The target is the biotin carboxyl carrier protein subunit of acetyl-CoA carboxylase from Bacteroidota, possibly a single domain of it. In this family, a lysine on the domain carries the enzyme's biotin.

The site sets a mixed chemical problem. W31, F42, I43, M70 and M72 offer exposed aromatic, aliphatic and sulfur-containing surface, the kind that nonpolar side chains can cover. Around them stand charged groups: K33, K71 and K97 are positive, as is R106, while E36 is negative. A binder has to cover the greasy parts without stranding charge, and has to meet the charged rim with suitable partners.

Target sequence: MAENTIYKPLIVHSAVYKTEYTRKYENRIKWEKPDENKILSFIPGTIIGIQAKEGQKLKEGDVILILEAMKMHNKVQMPFDGKVVKIYVTKGEKIPKMHLMLEVERI

The starting binder is an 80-residue helical minibinder. Helix 1 and helix 3 supply nearly all of its contacts, and helix 2 supplies none. F6, F9 and Y17 of helix 1 and F61 and I72 of helix 3 cover nonpolar surface, while R21, D55, D64 and D71 form salt bridges.

Starting binder: GYSDVFSLFNYFQMYYYSLARPSGADRRRLYRFFRNLYRQARELLRELLKEDDPDEELVEFLRDMIPAIADILEYLAEDN

A model of the two together, with the target as the first chain:
């Protein structure tokens, strides 16, 4: 039995602990439908610039911010006609995948 | 390459938020859109894996995206 497949520096481990890590690694997170009011990063990256301001009304397709990811500048666009409620990110910030960047509301 | 995966990502995020409230009339259009996206993502992954040293970031992205699109298609089909 391959008890030597140790996957963290804590050295000492139990079958319960190893089973928990193996289960998490083998189980993918199943997709859930989005909250339309929450604009998330789908990829990790760096905020290059933010064109939108809190309270601003934008039309579908208007650029909210630019995220540098996959060695390219990704334009994050307003998904519908709406208003920017809150901005949680700043220029230069490095953010992970599935990070909340803005809250918006449909008009 | 990068431009192909980038284009795929842009199409994905353009329609992603429509999934929050799929109308009955738009459900079939979204299904066809994501079905085509699913096919394209699988083809791009296949092409990428033919390279001698494929970019692991792109491979990882496509491998995450493909099951997500499959779940989306299941969601769009379930609600009858």
């Amino acid at each position: 039995m391959a008890e030597n497949t140790i996957y963290k520096p804590l050295i000492v481990h139990s079958a319960v602990y190893k089973t928990e890590y193996t289960r998490k690694y083998e189980n993918r997170i199943k997709w859930e439908k989005p909250d339309e009011n929450k604009i998330l990063s789908f990829i990790p990256g760096t905020i290059i610039g933010i064109q939108a301001k809190e309270g601003q009304k934008l039309k579908e397709g208007d650029v909210i911010l630019i995220l540098e990811a996959m060695k390219m500048h990704n334009k994050v666009q307003m998904p519908f006609d709406g208003k920017v409620v809150k901005i949680y990110v700043t220029k230069g910030e490095k953010i992970p995948k599935m990070h909340l960047m803005l809250e918006v509301e449909r008009i | 390459g990068y431009s192909d995966v980038f284009s795929l990502f842009n199409y994905f995020q353009m329609y992603y938020y429509s999934l929050a409230r799929p109308s009955g009339a738009d459900r079939r259009r979204l299904y066809r859109f994501f079905r085509n996206l699913y096919r394209q993502a699988r083809e791009l992954l296949r092409e990428l894996l033919k390279e001698d040293d494929p970019d692991e970031e792109l491979v990882e992205f496509l491998r995450d995206m493909i099951p997500a699109i499959a779940d989306i298609l299941e969601y769009l089909a379930e609600d009858n």

All structures and effects here are computed, not measured: each effect is read from how a structure prediction model scores the interface, with no laboratory test behind it. Each variant is built on the best design so far and compared with it.

## Variant 1: R21->Y and F61->V

R21 sits in the loop after helix 1, and F61 lies on helix 3. Together, these mutations are predicted to leave affinity about where it was, so the starting binder remains the best design so far. R21 forms a salt bridge with the target's E36 but also lies near the like-charged R106 of the target. Y21 still touches E36, without the salt bridge. V61 keeps its predecessor's contacts with I43 and M70, though it is smaller. Elsewhere, the binder's E57 gains a hydrogen bond to the backbone of M70, and the binder's E60 a salt bridge with K97. These gains may offset what is lost at position 21.

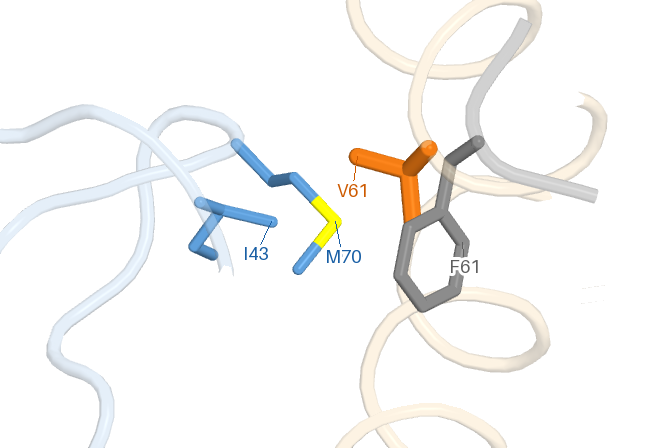
F61->V beside target residues I43 and M70, with the old side chain in gray, the new one in orange and the target in blue. Dashes in these pictures mark polar contacts in a single prediction; the description keeps to bonds found in a majority of the models.

## Variant 2: F6->Y and Y75->F

One mutation adds a hydroxyl on helix 1 and the other removes one on helix 3. The modelled interaction is essentially unchanged, and neither mutation is kept. F6 lies against M72, H73 and N74 of the target. Y6 stays against M72 and N74 and forms a hydrogen bond to the backbone of H73. At the other end of the interface, F75 covers W31 and K33 just as Y75 does. Both positions remain aromatic, which probably explains why so little changes.

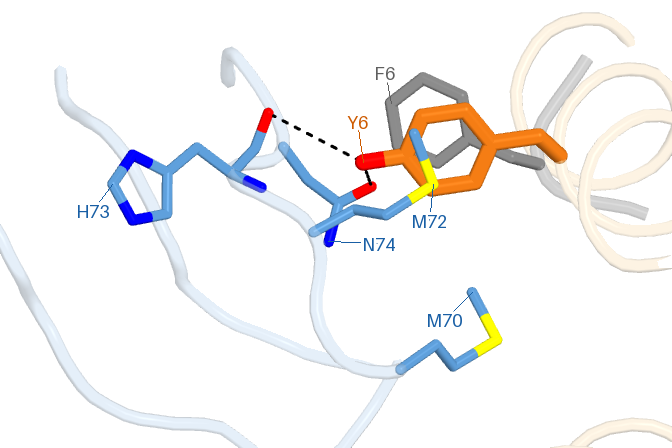
F6->Y beside target residues M70, M72, H73 and N74.

## Variant 3: F9->Y and Y17->A

Both positions are on helix 1, and both face the target. No clear change in affinity is predicted, and the best design so far stands. Y9 keeps the contacts of F9 with F42, I43 and N74 and adds M70. A17 gives up much more: Y17 touches I39, F42 and P79 and hydrogen-bonds to the backbone of L40, whereas the alanine reaches only P79. The binder also shifts in its modelled pose, so the even result may reflect a rearrangement. It does not show that Y17 is idle in the original pose.

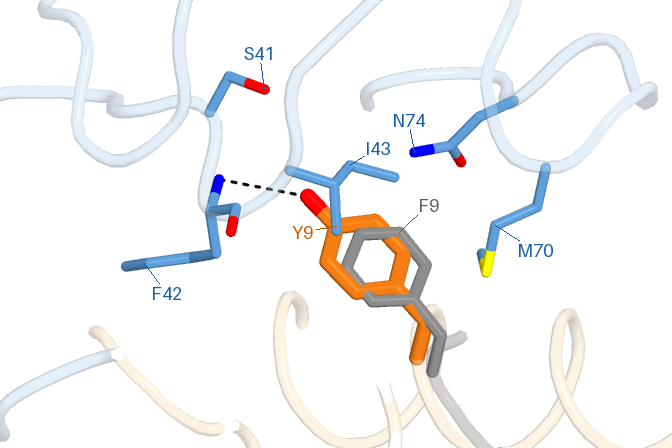
F9->Y beside target residues S41, F42, I43, M70 and N74.

## Variant 4: Y17->W and F61->N

Here helix 1 receives a larger aromatic residue and helix 3 exchanges an aromatic residue for a polar amide. The pair is expected to reduce affinity by a large margin, and it is dropped. The model no longer settles on a dependable placement, so no new contacts can be read. What is at stake is clear from the old ones: Y17 lies among I39, F42 and P79 and bonds to the backbone of L40, while F61 covers I43 and M70. A polar N61 is a poor match for that nonpolar pair, but the bulk of W17 could be equally at fault. The two effects cannot be separated.

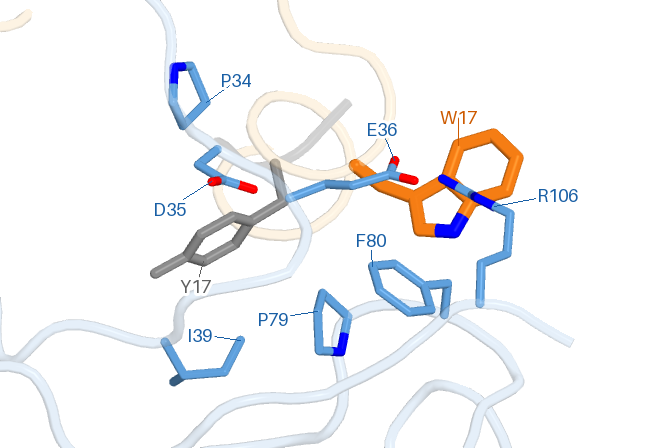
Y17->W laid onto the earlier design's pose, beside target residues P34, D35, E36, I39, P79, F80 and R106.

## Variant 5: F9->L

This single mutation replaces an aromatic ring on helix 1 with a smaller aliphatic side chain. The modelled interaction gets stronger, and L9 is carried forward into the new best design so far. F9 touches F42, I43 and N74; L9 keeps I43 and N74 but no longer reaches F42. The gain therefore does not come from a longer list of contacts. A plausible reading is that a compact nonpolar side chain suits the surface around I43 better than a bulky ring does.

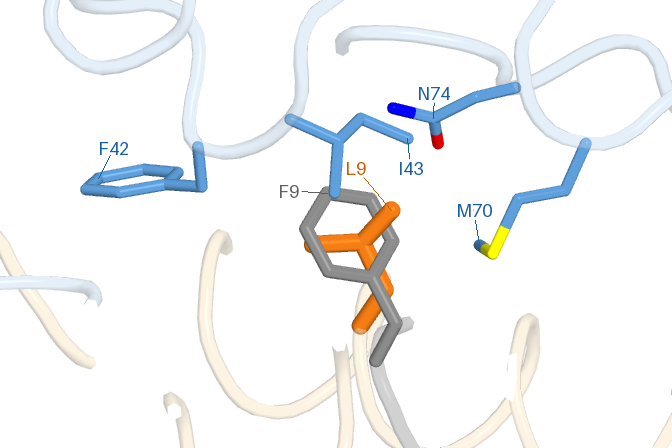
F9->L beside target residues F42, I43, M70 and N74.

## Variant 6: Y2->P, S7->Q, R27->A and A68->M

Four mutations arrive together: two on helix 1, one on helix 2 and one on helix 3. The variant is expected to enhance affinity greatly, and all four are carried forward. At position 2, Y2 rests on M72 of the target, while P2 makes only slight contact there. Neither position 7 nor position 27 has a steady target contact before or after. The clearest local change is at position 68, where the alanine only grazes W31 and the methionine lies firmly against it. D64, already in a salt bridge with K97, also gains closer contact with that lysine. The extra nonpolar cover on W31 may well contribute, but nothing here isolates any one of the four.

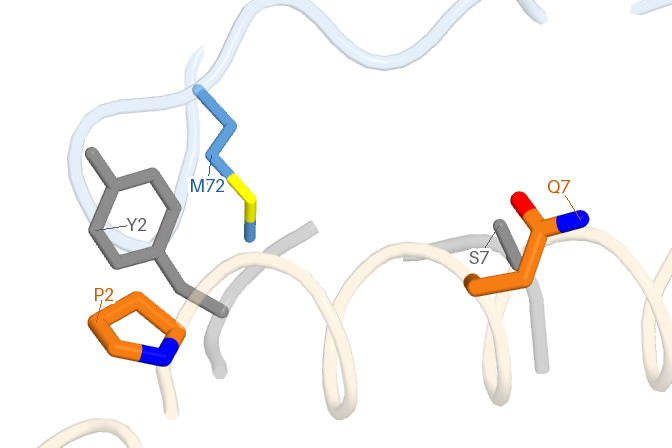
Y2->P and S7->Q near target residue M72.

## Variant 7: I72->R

I72 sits on helix 3, and this mutation swaps its aliphatic side chain for a long, positively charged one. Affinity is predicted to fall sharply, and I72 is retained. In the best design so far, I72 covers the target's W31. With R72, the model finds no placement it can support, so the new side chain's surroundings are unknown. The likely problem is a charge placed where the interface relies on nonpolar contact with a tryptophan. Because the mutation is made alone, the loss belongs to it.

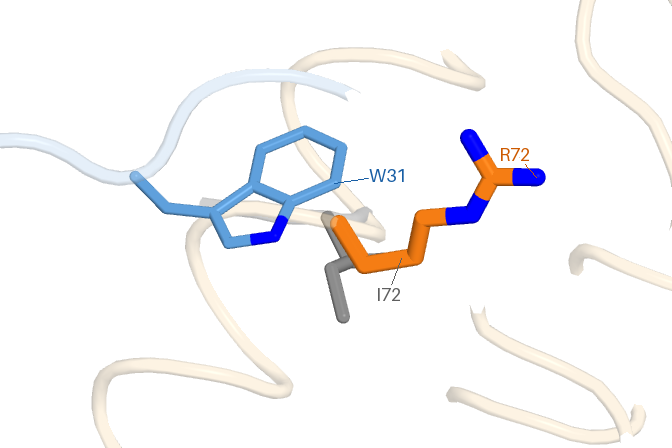
I72->R laid onto the earlier design's pose, beside target residue W31.

## Variant 8: A20->H and D71->V

A20 lies near the end of helix 1, and D71 is on helix 3. With both changed, the modelled interaction becomes far weaker, and the variant is set aside. A20 touches P34 and E36, but H20 keeps only E36. D71 forms a salt bridge with the target's R28 and hydrogen-bonds to the backbone of W31; V71 still lies on W31 but can make neither polar link. The salt bridge between the binder's D55 and K71 disappears too. Loss of polar partners is a reasonable explanation, although the share due to each mutation is unknown.

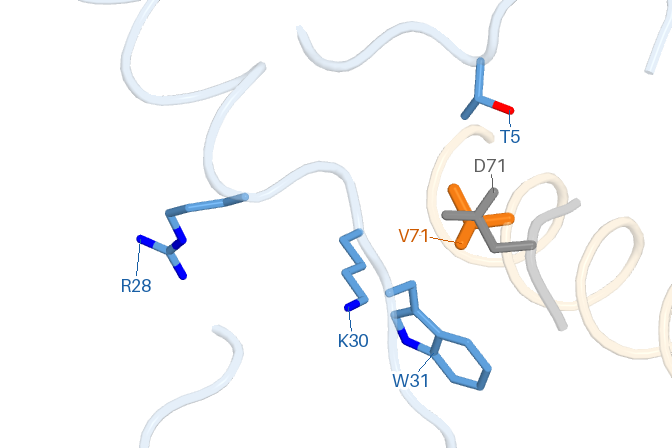
D71->V beside target residues T5, R28, K30 and W31.

## Variant 9: D71->I

Here position 71 on helix 3 changes alone, from an acid to an aliphatic side chain. A plain drop in affinity is predicted, so D71 stays. I71 still touches W31, but the salt bridge with R28 and the hydrogen bond to the backbone of W31 are gone. Q13 gains a hydrogen bond to N74, while Y16 loses its hydrogen bond to W31 and both Y17 and A20 lose contact with P34. Nonpolar contact with W31 apparently does not make up for the missing polar partners.

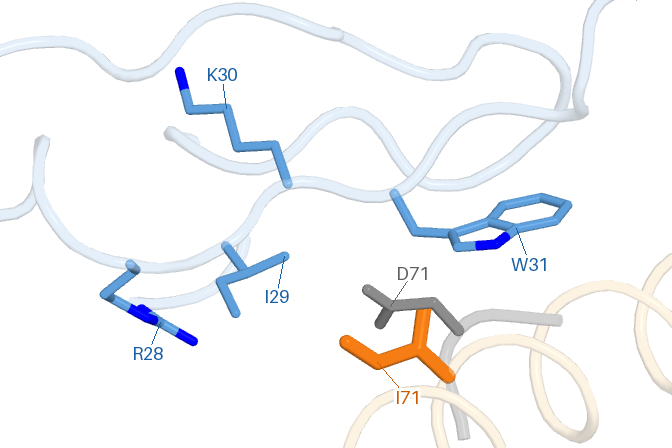
D71->I beside target residues R28, I29, K30 and W31.

## Variant 10: P2->W, F6->M, Y16->F and D64->T

Three of these mutations are on helix 1, and D64->T is on helix 3. The set is expected to reduce affinity greatly, and none of it is kept. W2 gains broad contact with M70, K71 and M72, where P2 had little. M6 keeps M72 and N74 but loses H73. F16 still covers W31, P34 and F42, though without the hydrogen bond that Y16 makes to W31. T64 has no steady contact, so the salt bridge of D64 with K97 is lost. E57 also leaves M70, and D71 loses its bond to the backbone of W31. The missing charge pair and hydrogen bonds may outweigh the larger surface at position 2, but the individual effects remain tangled.

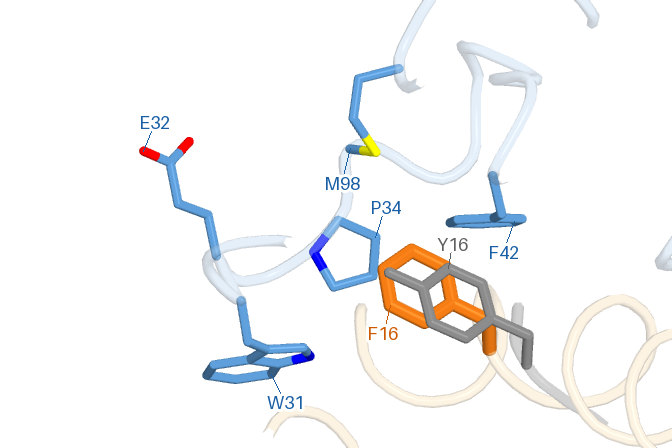
Y16->F beside target residues W31, E32, P34, F42 and M98.

## Variant 11: L9->Q and F12->Y

Both mutations add polarity to the target-facing side of helix 1. Predicted affinity falls steeply, leaving the best design so far unchanged. L9 sits against I43 and N74, and F12 against F42. No trustworthy pose emerges for the variant, so the fate of those contacts is unknown. An amide at position 9 is an unlikely substitute for an aliphatic side chain beside I43, which makes Q9 a reasonable suspect. The added hydroxyl of Y12 cannot be cleared, however.

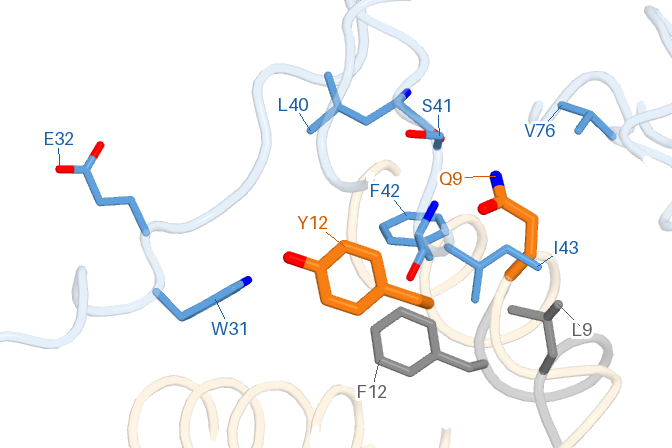
L9->Q and F12->Y laid onto the earlier design's pose, beside target residues W31, E32, L40, S41, F42, I43 and V76.

## Variant 12: F6->M and L58->V

F6 is on helix 1 and L58 on helix 3; both exchanges remain nonpolar. The modelled interaction gets stronger, and both mutations enter the new best design so far. M6 covers M72, H73 and N74 as F6 does, and V58 stays on M70 as L58 does. P2 settles more firmly against M72, while Y17 loses F42. These contacts nearly balance, so they do not explain the gain well; a better fit of the new nonpolar side chains is possible. M6 also occurs in the much weaker Variant 10, which suggests that the trouble there lies mainly with its other mutations.

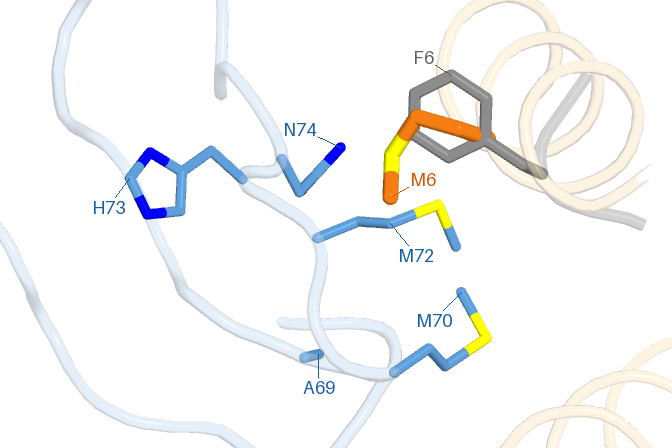
F6->M beside target residues A69, M70, M72, H73 and N74.

## Variant 13: V5->A and I69->L

V5 is on helix 1 and I69 on helix 3. The predicted affinity hardly moves, and neither mutation is adopted. A5 still touches M70 despite its smaller size, while position 69 has no steady target contact with either side chain. M6 gains M70 and L9 gains F42, but P2 loses M72. These small exchanges may cancel out.

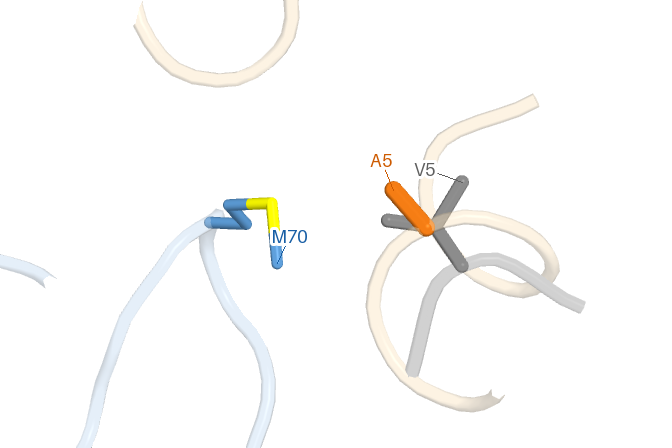
V5->A beside target residue M70.

## Variant 14: S3->A and Q40->M

These mutations replace polar side chains on helix 1 and helix 2. No meaningful difference in affinity is expected, and the best design so far is kept. Neither position has a steady target contact before or after the change. That distance from the target probably accounts for the flat result.

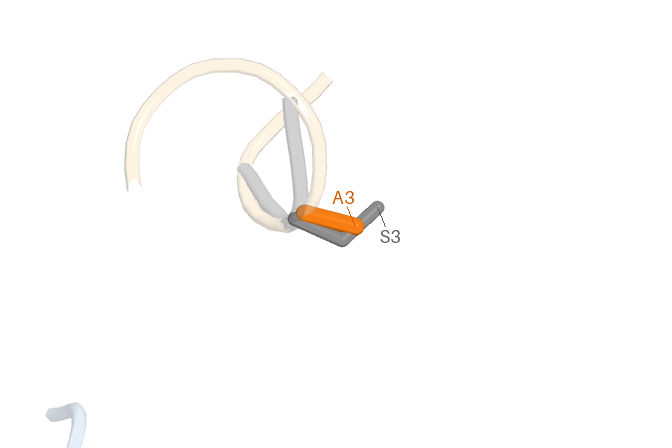
S3->A with the old binder laid onto the new pose; no target residue is close enough to be drawn.

## Variant 15: Q13->N, M14->Y, A20->G and D71->E

Three positions on helix 1 change along with one on helix 3. The combination is expected to reduce affinity severely, and it is rejected. Beforehand, Q13 touches F42, M14 touches E60 and Q77 of the target, A20 touches P34 and E36, and D71 touches W31. Afterwards the model offers no reliable arrangement. E71 keeps the negative charge of D71, so charge alone does not rescue this variant. Which mutation does the damage cannot be told.

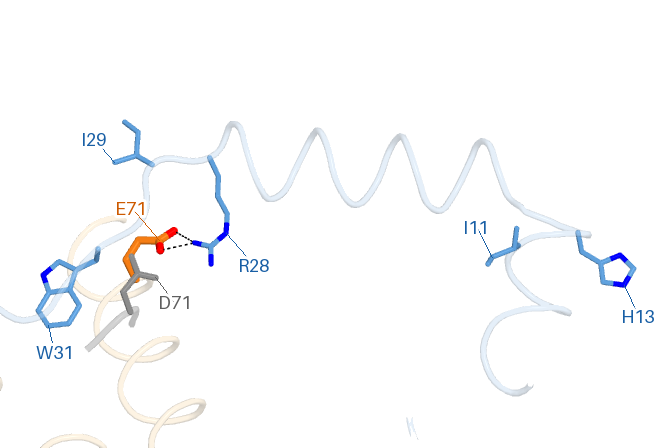
D71->E beside target residues I11, H13, R28, I29 and W31.

## Variant 16: Q13->V

This mutation puts a branched aliphatic side chain in place of an amide on helix 1. On its own, it is predicted to weaken binding, and Q13 is retained. V13 still touches F42, as Q13 does, so the direct contact does not explain the loss. The pose shifts, however, and L9 loses N74. The effect may therefore arise from the altered placement of the binder.

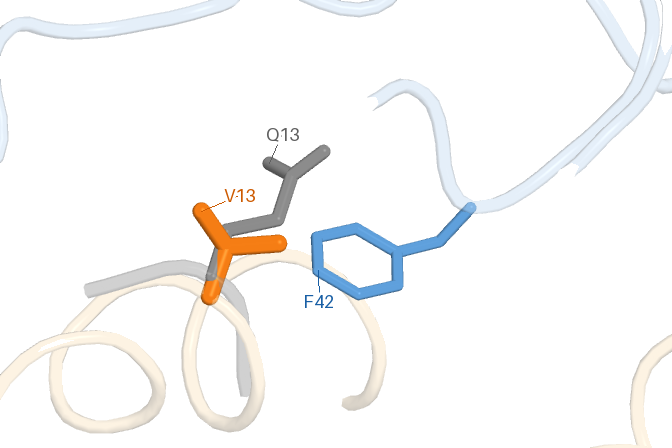
Q13->V beside target residue F42, with the old binder laid onto the new pose.

## Variant 17: Y75->W

Y75 lies on helix 3, near the far end of the interface, and here it becomes a larger aromatic residue. The modelled affinity stays about level, and the mutation is not carried forward. W75 covers W31 and K33, just as Y75 does. Keeping an aromatic side chain on the same two residues probably preserves most of what this position offers.

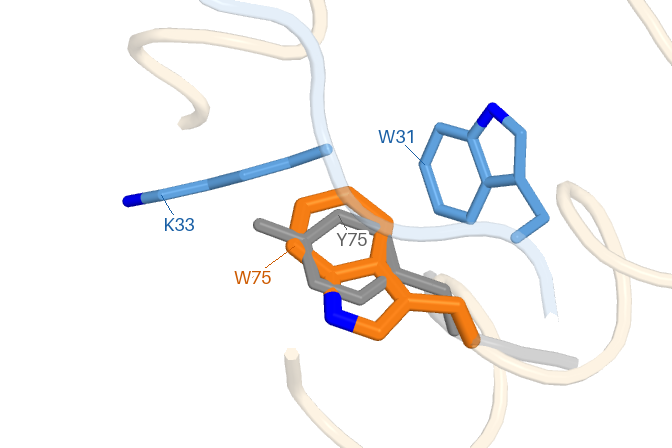
Y75->W beside target residues W31 and K33.

## The final design

The best design overall is Variant 12. It combines F9->L, then Y2->P, S7->Q, R27->A and A68->M, and finally F6->M and L58->V. Its predicted affinity is far better than that of the starting binder, and its interface is modelled with confidence. Whether it binds in reality remains unknown.

Final binder: GPSDVMQLLNYFQMYYYSLARPSGADARRLYRFFRNLYRQARELLRELLKEDDPDEEVVEFLRDMIPMIADILEYLAEDN

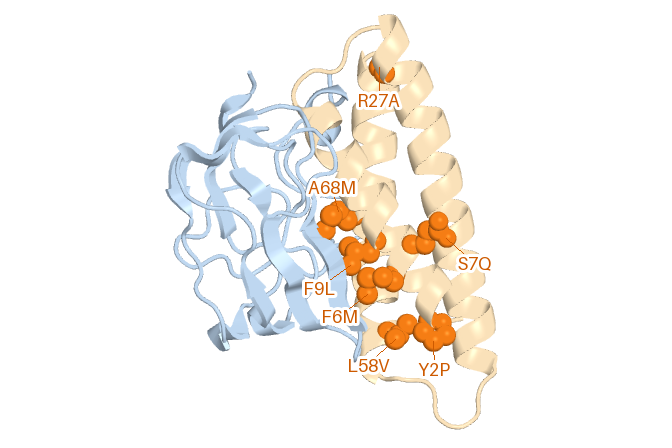
The whole final complex, with the target in pale blue, the binder in pale orange and the side chains that differ from the start as orange spheres.

## What this target wants from a binder

The predictions favor nonpolar side chains on helix 1 facing the strip from F42 and I43 to M70 and M72. Position 9 gives the clearest lesson: leucine improves on phenylalanine, while glutamine appears only in a much weaker pair. Position 6 accepts aromatic residues, and methionine belongs to a favorable pair there. On helix 3, positions 58 and 61 meet M70 and tolerate valine; asparagine at 61 is suspect, though not tested alone.

Around W31, the predictions favor an aliphatic residue at position 72, where arginine alone is very costly, and an aromatic one at position 75, where tyrosine, phenylalanine and tryptophan perform alike. Methionine at 68 adds cover to W31 within a strongly favorable set.

Polar groups still matter. Aspartate is preferred at position 71: isoleucine alone weakens the modelled interaction, and valine and glutamate occur only in losing combinations. Glutamine is preferred over valine at 13, for reasons the contacts leave partly open. D64 pairs with K97 and is worth keeping, although its loss was seen only among other changes.

The main things to avoid are charge against W31, polar replacements on the nonpolar strip, and greasy replacements for D71. Changes at positions without target contact, such as 3 and 40, offer little by comparison.